The target is an HPr family phosphocarrier protein from Alphaproteobacteria.

Target sequence: MAAVTIQTGALGIKKKVLVTNARGLHARAAAKVVKLSEQFQCDITVRHGDQSASGKSMLDLLMLAATPGSEIEIEAHGADAVNAVDALAALVTRKFDEE

Starting nanobody, numbered sequentially along the chain: QVQLVESGGGLVQAGGSLRLSCAASGSIFGIFAIGWYRQAPGKQRELVATILLGGNISYADSVKGRFTISRDNAKNTVYLQMNSLKPEDTAVYYCRHVQFTDYYINGYWGQGTQVTVSS

This is the structural model for those sequences.
């Protein structure tokens, strides 16, 4: 299991998480992802299947169409990367605070 | 359910143009975005262009200035005008429709249309 990746010089951190809230990564959930992502000084990418989205772009996140049961991968690069990945994974795990 | 039918693909020489169409039908509701994606053999599907209801448009850097996405709301149809085509644009092009509300999100794919650009 490789939930976290550490690299010398340019830290790339990855974590896979399951979308378990009843409504998936819909408009309000995507907005919470963007709001949280903007608190960190790093590049954040969210992946679903063969598609990726900036964690700081609501349109990109919605285009993932991550429905309930989807596995997504949160990846971050930069000084805040560990904190960003942990915070975003926790948001997903607590169902975007909507249940 | 939303059904998507792509058309307009084909074989074209480098430098040429094609216009792809994506006609949507079925239960269309809420706010939605429509995107064109492409997948070359052995590569991941990549986003090419998106359009959100209300006109917000985005393009991949590799196609900016050459491709234009547009929409005819009366026909529930989205177009991708592809100009100055290059061999690296060769791929299956897919339409994706994503619709959402505060309580719902779902995405739909078309079956794809082949674009082949010969040198």

All structures and outcomes described here were computed rather than measured, so they remain unverified predictions.

## Trial 1: binder positions 56 and 104

With Asn56 to Met in CDR2 and Tyr104 to Gly in CDR3, the predicted affinity rose far above that of the starting design. The starting nanobody could not be placed reliably on the target, so there were no old contacts to compare. In the new complex, Met56 lay against the target's helical Leu59, while Gly104 made no consistent contact.

Methionine's flexible, nonpolar chain suits a leucine better than asparagine's amide does. Removing the tyrosine may also have relieved crowding or let CDR3 bend differently. Neither swap was tested alone, so the credit stayed shared, and the pair became the working design.

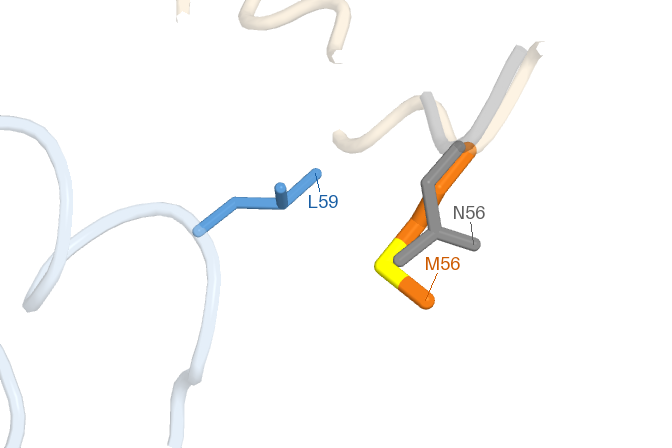
Asn56 to Met beside target Leu59, with the old binder laid onto the new pose, the old side chain in gray, the new one in orange and target residues in blue. Here and below, any dashes link polar atoms that lie close in one sampled model; the description keeps to bonds found in a majority of the models.

## Trial 2: binder positions 34 and 57

For the binder carrying Ile34 to Val in CDR1 and Ile57 to Thr in CDR2, the modelled association was strongly disfavored relative to the working design. Ile34 had only grazed the target's Met63, and Ile57 had only grazed its Leu59, yet the variant had no dependable placement.

Such light contacts did not explain so large a loss. Both swaps removed nonpolar bulk, and one or both may have altered how the nanobody supported its loops. The pair was dropped.

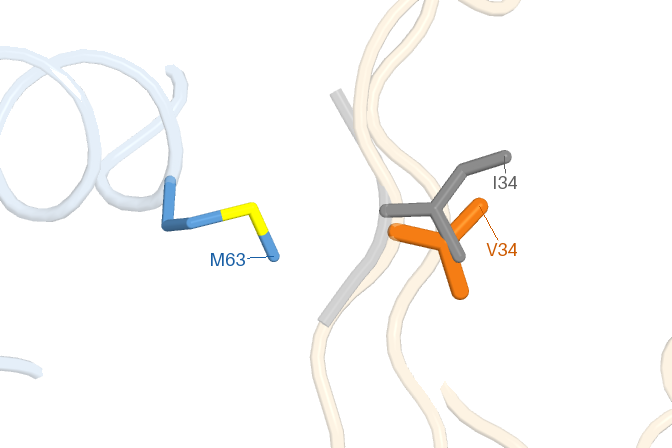
Ile34 to Val, shown with target Met63.

## Trial 3: binder positions 57 and 107

The form with Ile57 to Leu in CDR2 and Gly107 to Tyr in CDR3 was predicted to perform on a par with the working design. Leu57 kept the same marginal contact with the target's Leu59, as suited a swap between two similarly sized hydrocarbons. Tyr107 rested against the target's loop residue Ala65, which the glycine had merely brushed.

That fuller contact brought no net gain, perhaps because an alanine offers a large ring little surface to cover. Neither swap was kept.

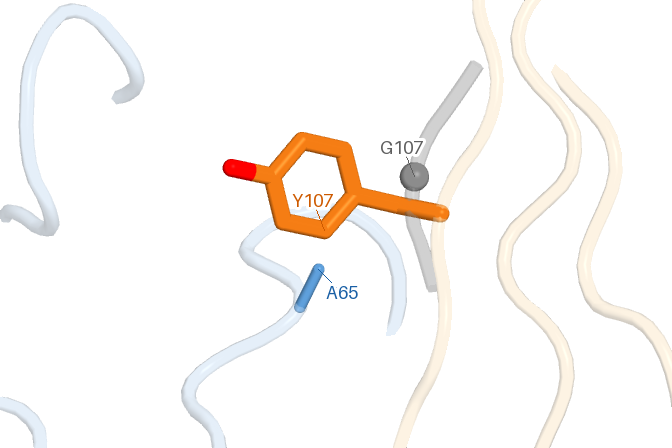
Gly107 to Tyr, shown with target Ala65.

## Trial 4: binder positions 56 and 100

In silico, Met56 to Ile in CDR2 with Phe100 to Leu in CDR3 looked like a major downgrade. Met56 had covered the target's Leu59, and Phe100 had sat against its His26 and Leu62, linking a loop to the helix. After the swaps, the model found no convincing arrangement of the two proteins.

Both replacements were hydrophobic, which suggested that shape mattered as well. Isoleucine branches near the backbone and lacks methionine's reach, while leucine lacks the flat ring that can lie against a histidine. Either could have caused the loss, and both were discarded.

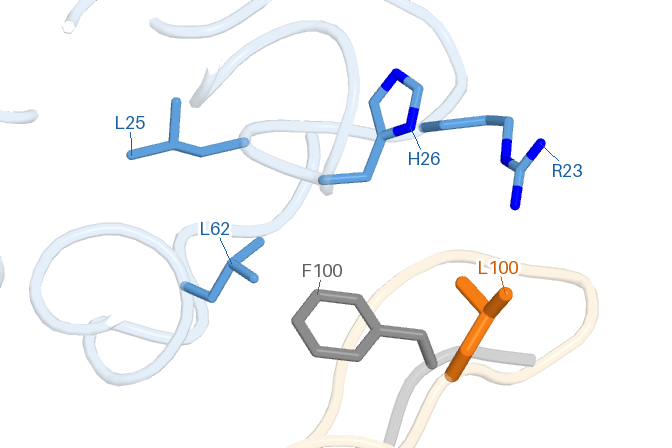
Phe100 to Leu, shown with target Arg23, Leu25, His26 and Leu62.

## Trial 5: binder positions 35 and 105

The binder with Gly35 to Tyr in CDR1 and Ile105 to Lys in CDR3 was predicted to bind far more weakly than the working design. Gly35 had been just within reach of the target's Met63. Ile105 had nestled against Gly24, Leu25, Ala65 and Thr67, spanning two target loops. The variant's position on the target was uncertain.

A tyrosine may not have fitted where there had been no side chain, and lysine brought a charge to a largely nonpolar patch. Their effects could not be separated, and the working design stood.

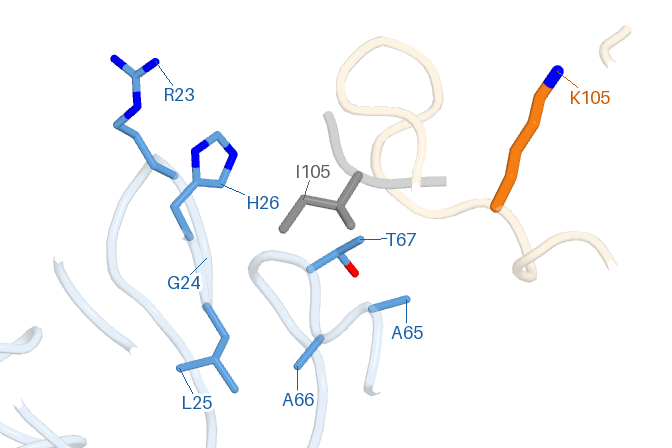
Ile105 to Lys, with the variant laid onto the earlier design's pose near target Gly24, Leu25, Ala65 and Thr67.

## Trial 6: binder positions 29 and 34

Phe29 to Ser and Ile34 to Thr, both in CDR1, were together predicted to be affinity-neutral. Position 29 had no lasting contact with the target before or after, and Thr34 skimmed the target's Met63 as Ile34 had.

The interface appeared to need neither large hydrophobic side chain. Since threonine is close to valine in size, this also weakened the idea that lost bulk at position 34 explained trial 2, and cast some suspicion on Thr57. The pair was not adopted.

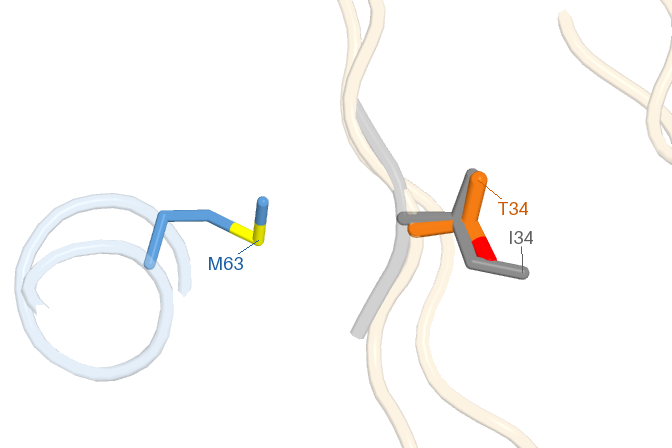
Ile34 to Thr, shown with target Met63.

## Trial 7: binder positions 35 and 105

With Gly35 to Val in CDR1 and Ile105 to Thr in CDR3, the computed affinity sank far below that of the working design. No reliable complex emerged to preserve Gly35's slight contact with the target's Met63, or Ile105's contacts with its Gly24, Leu25, Ala65 and Thr67.

Even valine may have been too large for position 35, and threonine put a hydroxyl where hydrocarbon had been. As in trial 5, the two positions changed together, so neither could be blamed alone. Both swaps were left behind.

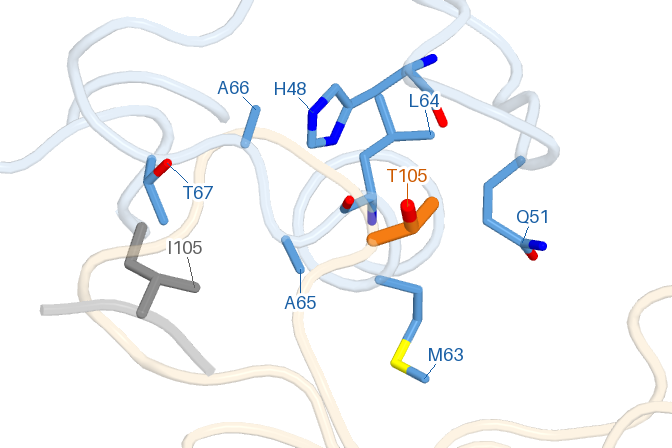
Ile105 to Thr, with the variant laid onto the earlier design's pose near target Met63, Leu64, Ala65, Ala66 and Thr67.

## Trial 8: binder position 50

For the binder carrying only Thr50 to Ile in CDR2, the predicted association was much less favorable than for the working design. Thr50 had fitted against both Leu59 and Met63 on the target's helix, and with isoleucine the model could no longer settle on a binding mode.

A more hydrophobic residue might have seemed a natural match for those neighbors. The result suggested instead that the space was too tight for isoleucine, or that threonine's hydroxyl helped organize the binder locally. Thr50 stayed.

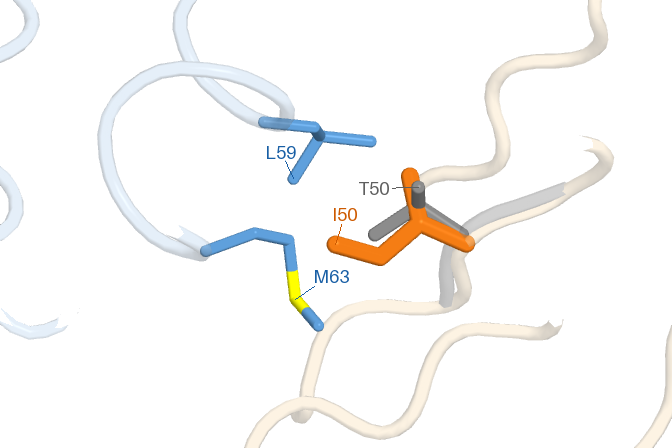
Thr50 to Ile, with the variant laid onto the earlier design's pose beside target Leu59 and Met63.

## Trial 9: binder positions 52 and 96

The form with Leu52 to Tyr in CDR2 and Arg96 to Val in CDR3 performed far worse than the working design in the model. Leu52 had lain against the target's Leu59 and Leu62. Arg96 had pressed against the target's Met63 and donated a hydrogen bond to its backbone. The variant could not be positioned with any certainty.

Valine could supply neither arginine's reach nor its hydrogen bond, and tyrosine may have crowded the two leucines. Either explanation was plausible, and neither swap went forward.

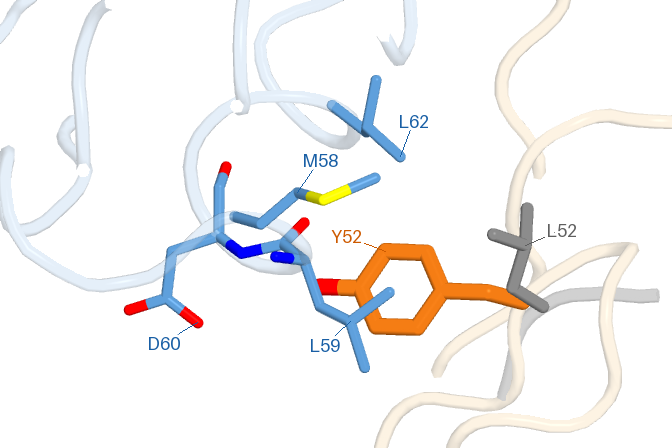
Leu52 to Tyr, with the variant laid onto the earlier design's pose near target Leu59 and Leu62.

## Trial 10: binder position 105

Checked computationally, Ile105 to Pro in CDR3 looked like an upgrade on the working design. Isoleucine had contacted the target's Gly24, Leu25, Ala65 and Thr67. Proline gave up the first two and gained Ala66, settling along the continuous stretch from Ala65 to Thr67.

Its compact, nonpolar ring probably matched those small side chains well, and its restricted backbone may have steadied CDR3. Because this was a single swap, the predicted gain belonged to Pro105, which joined the working design.

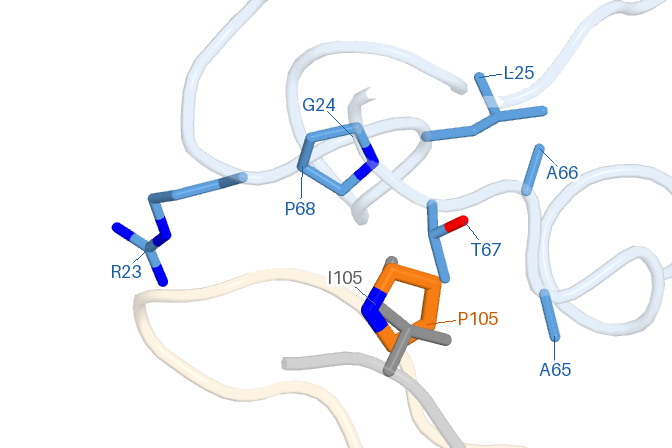
Ile105 to Pro, shown with target Gly24, Leu25, Ala65, Ala66 and Thr67.

## Trial 11: binder positions 50 and 96

The binder with Thr50 to Asn in CDR2 and Arg96 to Gln in CDR3 was expected to bind much more weakly than the working design. Both original residues had contacted the target's Met63, with Thr50 also meeting Leu59 and Arg96 hydrogen bonding to the Met63 backbone. The new version yielded no trustworthy complex.

Asparagine placed an amide against nonpolar side chains. Glutamine can donate a hydrogen bond, but it may have been too short to stand in for arginine. With the cause unresolved, both swaps were set aside.

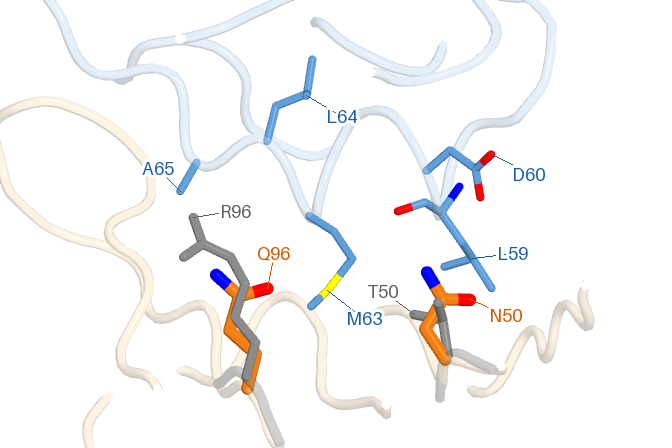
Thr50 to Asn and Arg96 to Gln, with the variant laid onto the earlier design's pose near target Leu59 and Met63.

## Trial 12: binder position 100

Phe100 to Tyr in CDR3 was predicted to reduce affinity relative to the working design. The tyrosine retained the contacts with the target's His26 and Leu62 and added a hydrogen bond to the backbone of Leu62.

The contacts alone did not account for the decline. One possibility was that the new bond failed to repay the cost of stripping water from the hydroxyl, or that it pulled the ring from its best position. Phe100 was retained.

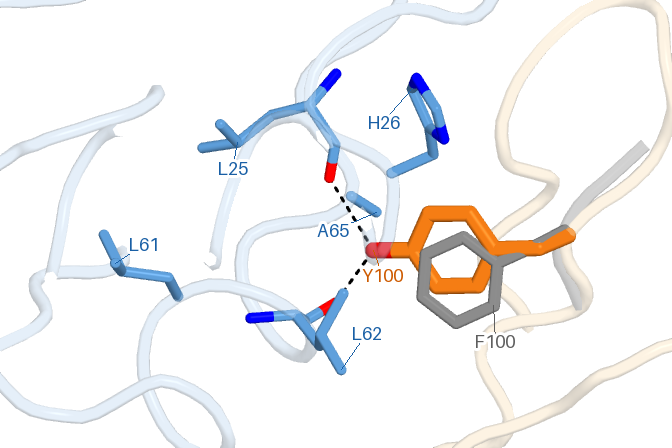
Phe100 to Tyr, shown with target Leu25, His26, Leu62 and Ala65.

## Trial 13: binder positions 34 and 105

With Ile34 to Met in CDR1 and Pro105 to Trp in CDR3, the predicted affinity fell well below that of the working design, a large loss. Ile34 had made only glancing contact with the target's Met63, whereas Pro105 had lain along its Ala65, Ala66 and Thr67. The variant's placement was unreliable.

Tryptophan removed proline's backbone constraint and put a bulky double ring where a compact one had served. That made it a plausible cause, although methionine could also have disturbed the binder around CDR1. Neither was carried forward.

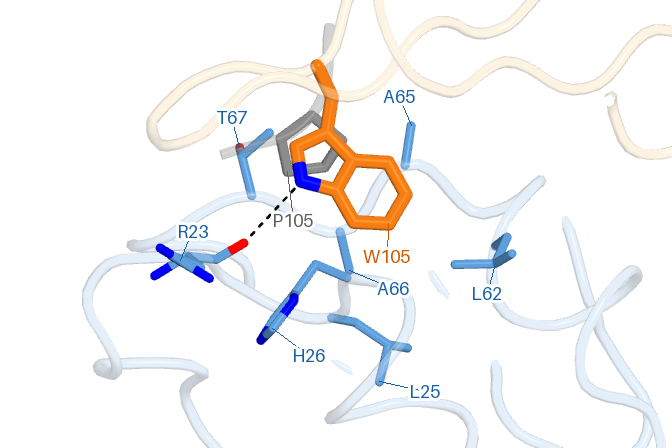
Pro105 to Trp, shown with target Leu25, Ala65, Ala66 and Thr67.

## Trial 14: binder positions 33 and 52

For the binder carrying Ala33 to Gly in CDR1 and Leu52 to Ser in CDR2, the computed association was heavily disfavored against the working design. Ala33 had lightly touched the target's Met63, and Leu52 had covered its Leu59 and Leu62. Without them, the model gave no well-defined complex.

Both swaps withdrew nonpolar surface from the same face of the target helix, probably leaving it poorly covered, and glycine may also have loosened CDR1. The working design was unchanged.

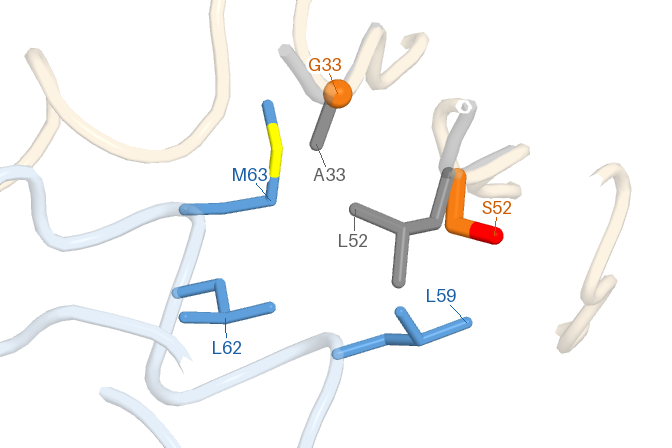
Leu52 to Ser and Ala33 to Gly, with the variant laid onto the earlier design's pose near target Leu59, Leu62 and Met63.

## Trial 15: binder positions 33 and 34

The form with Ala33 to Ile and Ile34 to Thr, both in CDR1, was predicted to perform better than the working design. Where alanine had scarcely reached the target's Met63, Ile33 met Leu59, Leu62 and Met63 together. Thr34 remained in faint contact with Met63. Elsewhere, the binder's Thr50 lost its contact with Leu59, and its Leu52 lost its contact with Leu62.

Ile33 thus seemed to take over part of its neighbors' work and fill the helix face more effectively. It was the likelier source of the gain, since Thr34 had been part of a neutral pair in trial 6, but it was not tested alone. Both swaps entered the working design.

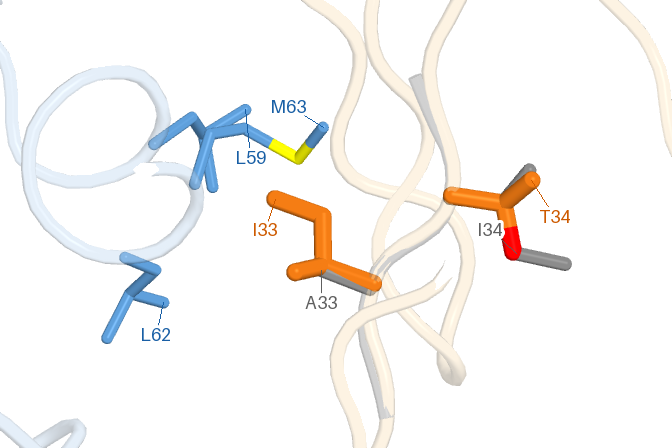
Ala33 to Ile and Ile34 to Thr, shown with target Leu59, Leu62 and Met63.

## Trial 16: binder position 103

In the model, Tyr103 to Arg in CDR3 made no appreciable difference against the working design. Like the tyrosine, the arginine only brushed the target's loop residues Ala22 and Pro68.

Tolerance of so different a side chain suggested a peripheral position where neither ring nor charge had much to engage. The swap was not kept.

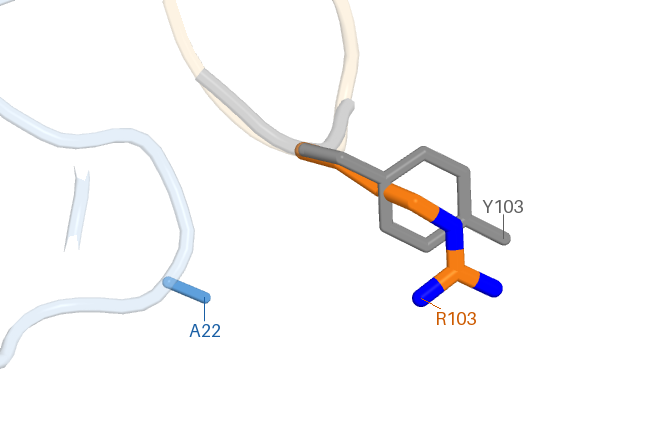
Tyr103 to Arg, shown with target Ala22.

## The final design

The best design came from trial 15 and carried Ala33 to Ile, Ile34 to Thr, Asn56 to Met, Tyr104 to Gly and Ile105 to Pro. It was predicted to bind far better than the starting nanobody, with a confidently modelled interface.

Final sequence: QVQLVESGGGLVQAGGSLRLSCAASGSIFGIFITGWYRQAPGKQRELVATILLGGMISYADSVKGRFTISRDNAKNTVYLQMNSLKPEDTAVYYCRHVQFTDYGPNGYWGQGTQVTVSS

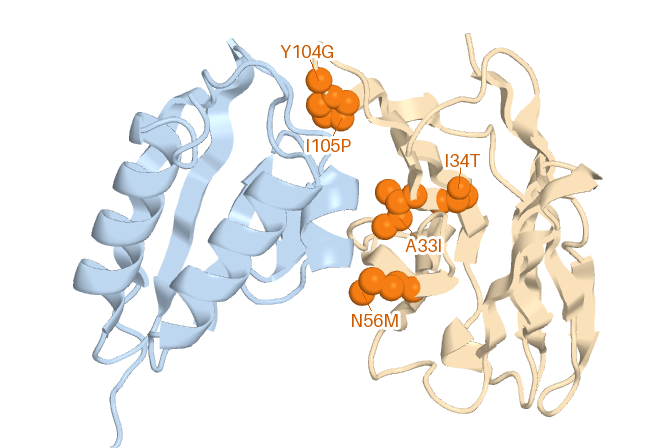
The whole final complex, with the target in pale blue, the binder in pale orange and the side chains that differ from the start as orange spheres.

## What the predictions favored

The predictions favored close, mostly nonpolar coverage of the target's helical Leu59, Leu62 and Met63. The binder's Ile33 reached all three, while its Leu52, Met56 and Ser58 met Leu59. Its Thr50, Arg96 and Val98, with framework Tyr37 and Leu47, surrounded Met63. The favored choices were medium-sized aliphatic residues at 33 and 52, flexible methionine at 56, small threonine at 50, and arginine at 96 for its hydrogen bond to the target backbone.

Toward the target's loops, the model preferred a plain phenyl ring at binder position 100, against His26 and Leu62, and compact proline at 105, against Ala65 to Thr67. The binder's Asp102 formed a salt bridge with the target's Arg23, its Leu47 also met Asp60, and its Trp109 rested on Gln51, though none of these was varied. Binder positions 29, 103 and 107 appeared tolerant but offered no gain with the residues tried.

The clearest things to avoid were isoleucine at 50 and tyrosine at 100, each predicted to weaken binding on its own. Paired swaps also argued, less directly, against enlarging Gly35, replacing Arg96, putting tyrosine or serine at 52, or placing polar or bulky residues at 105. Throughout, the predictions favored side chains that fitted the available space, and extra bulk or an extra hydrogen bond did not guarantee a gain.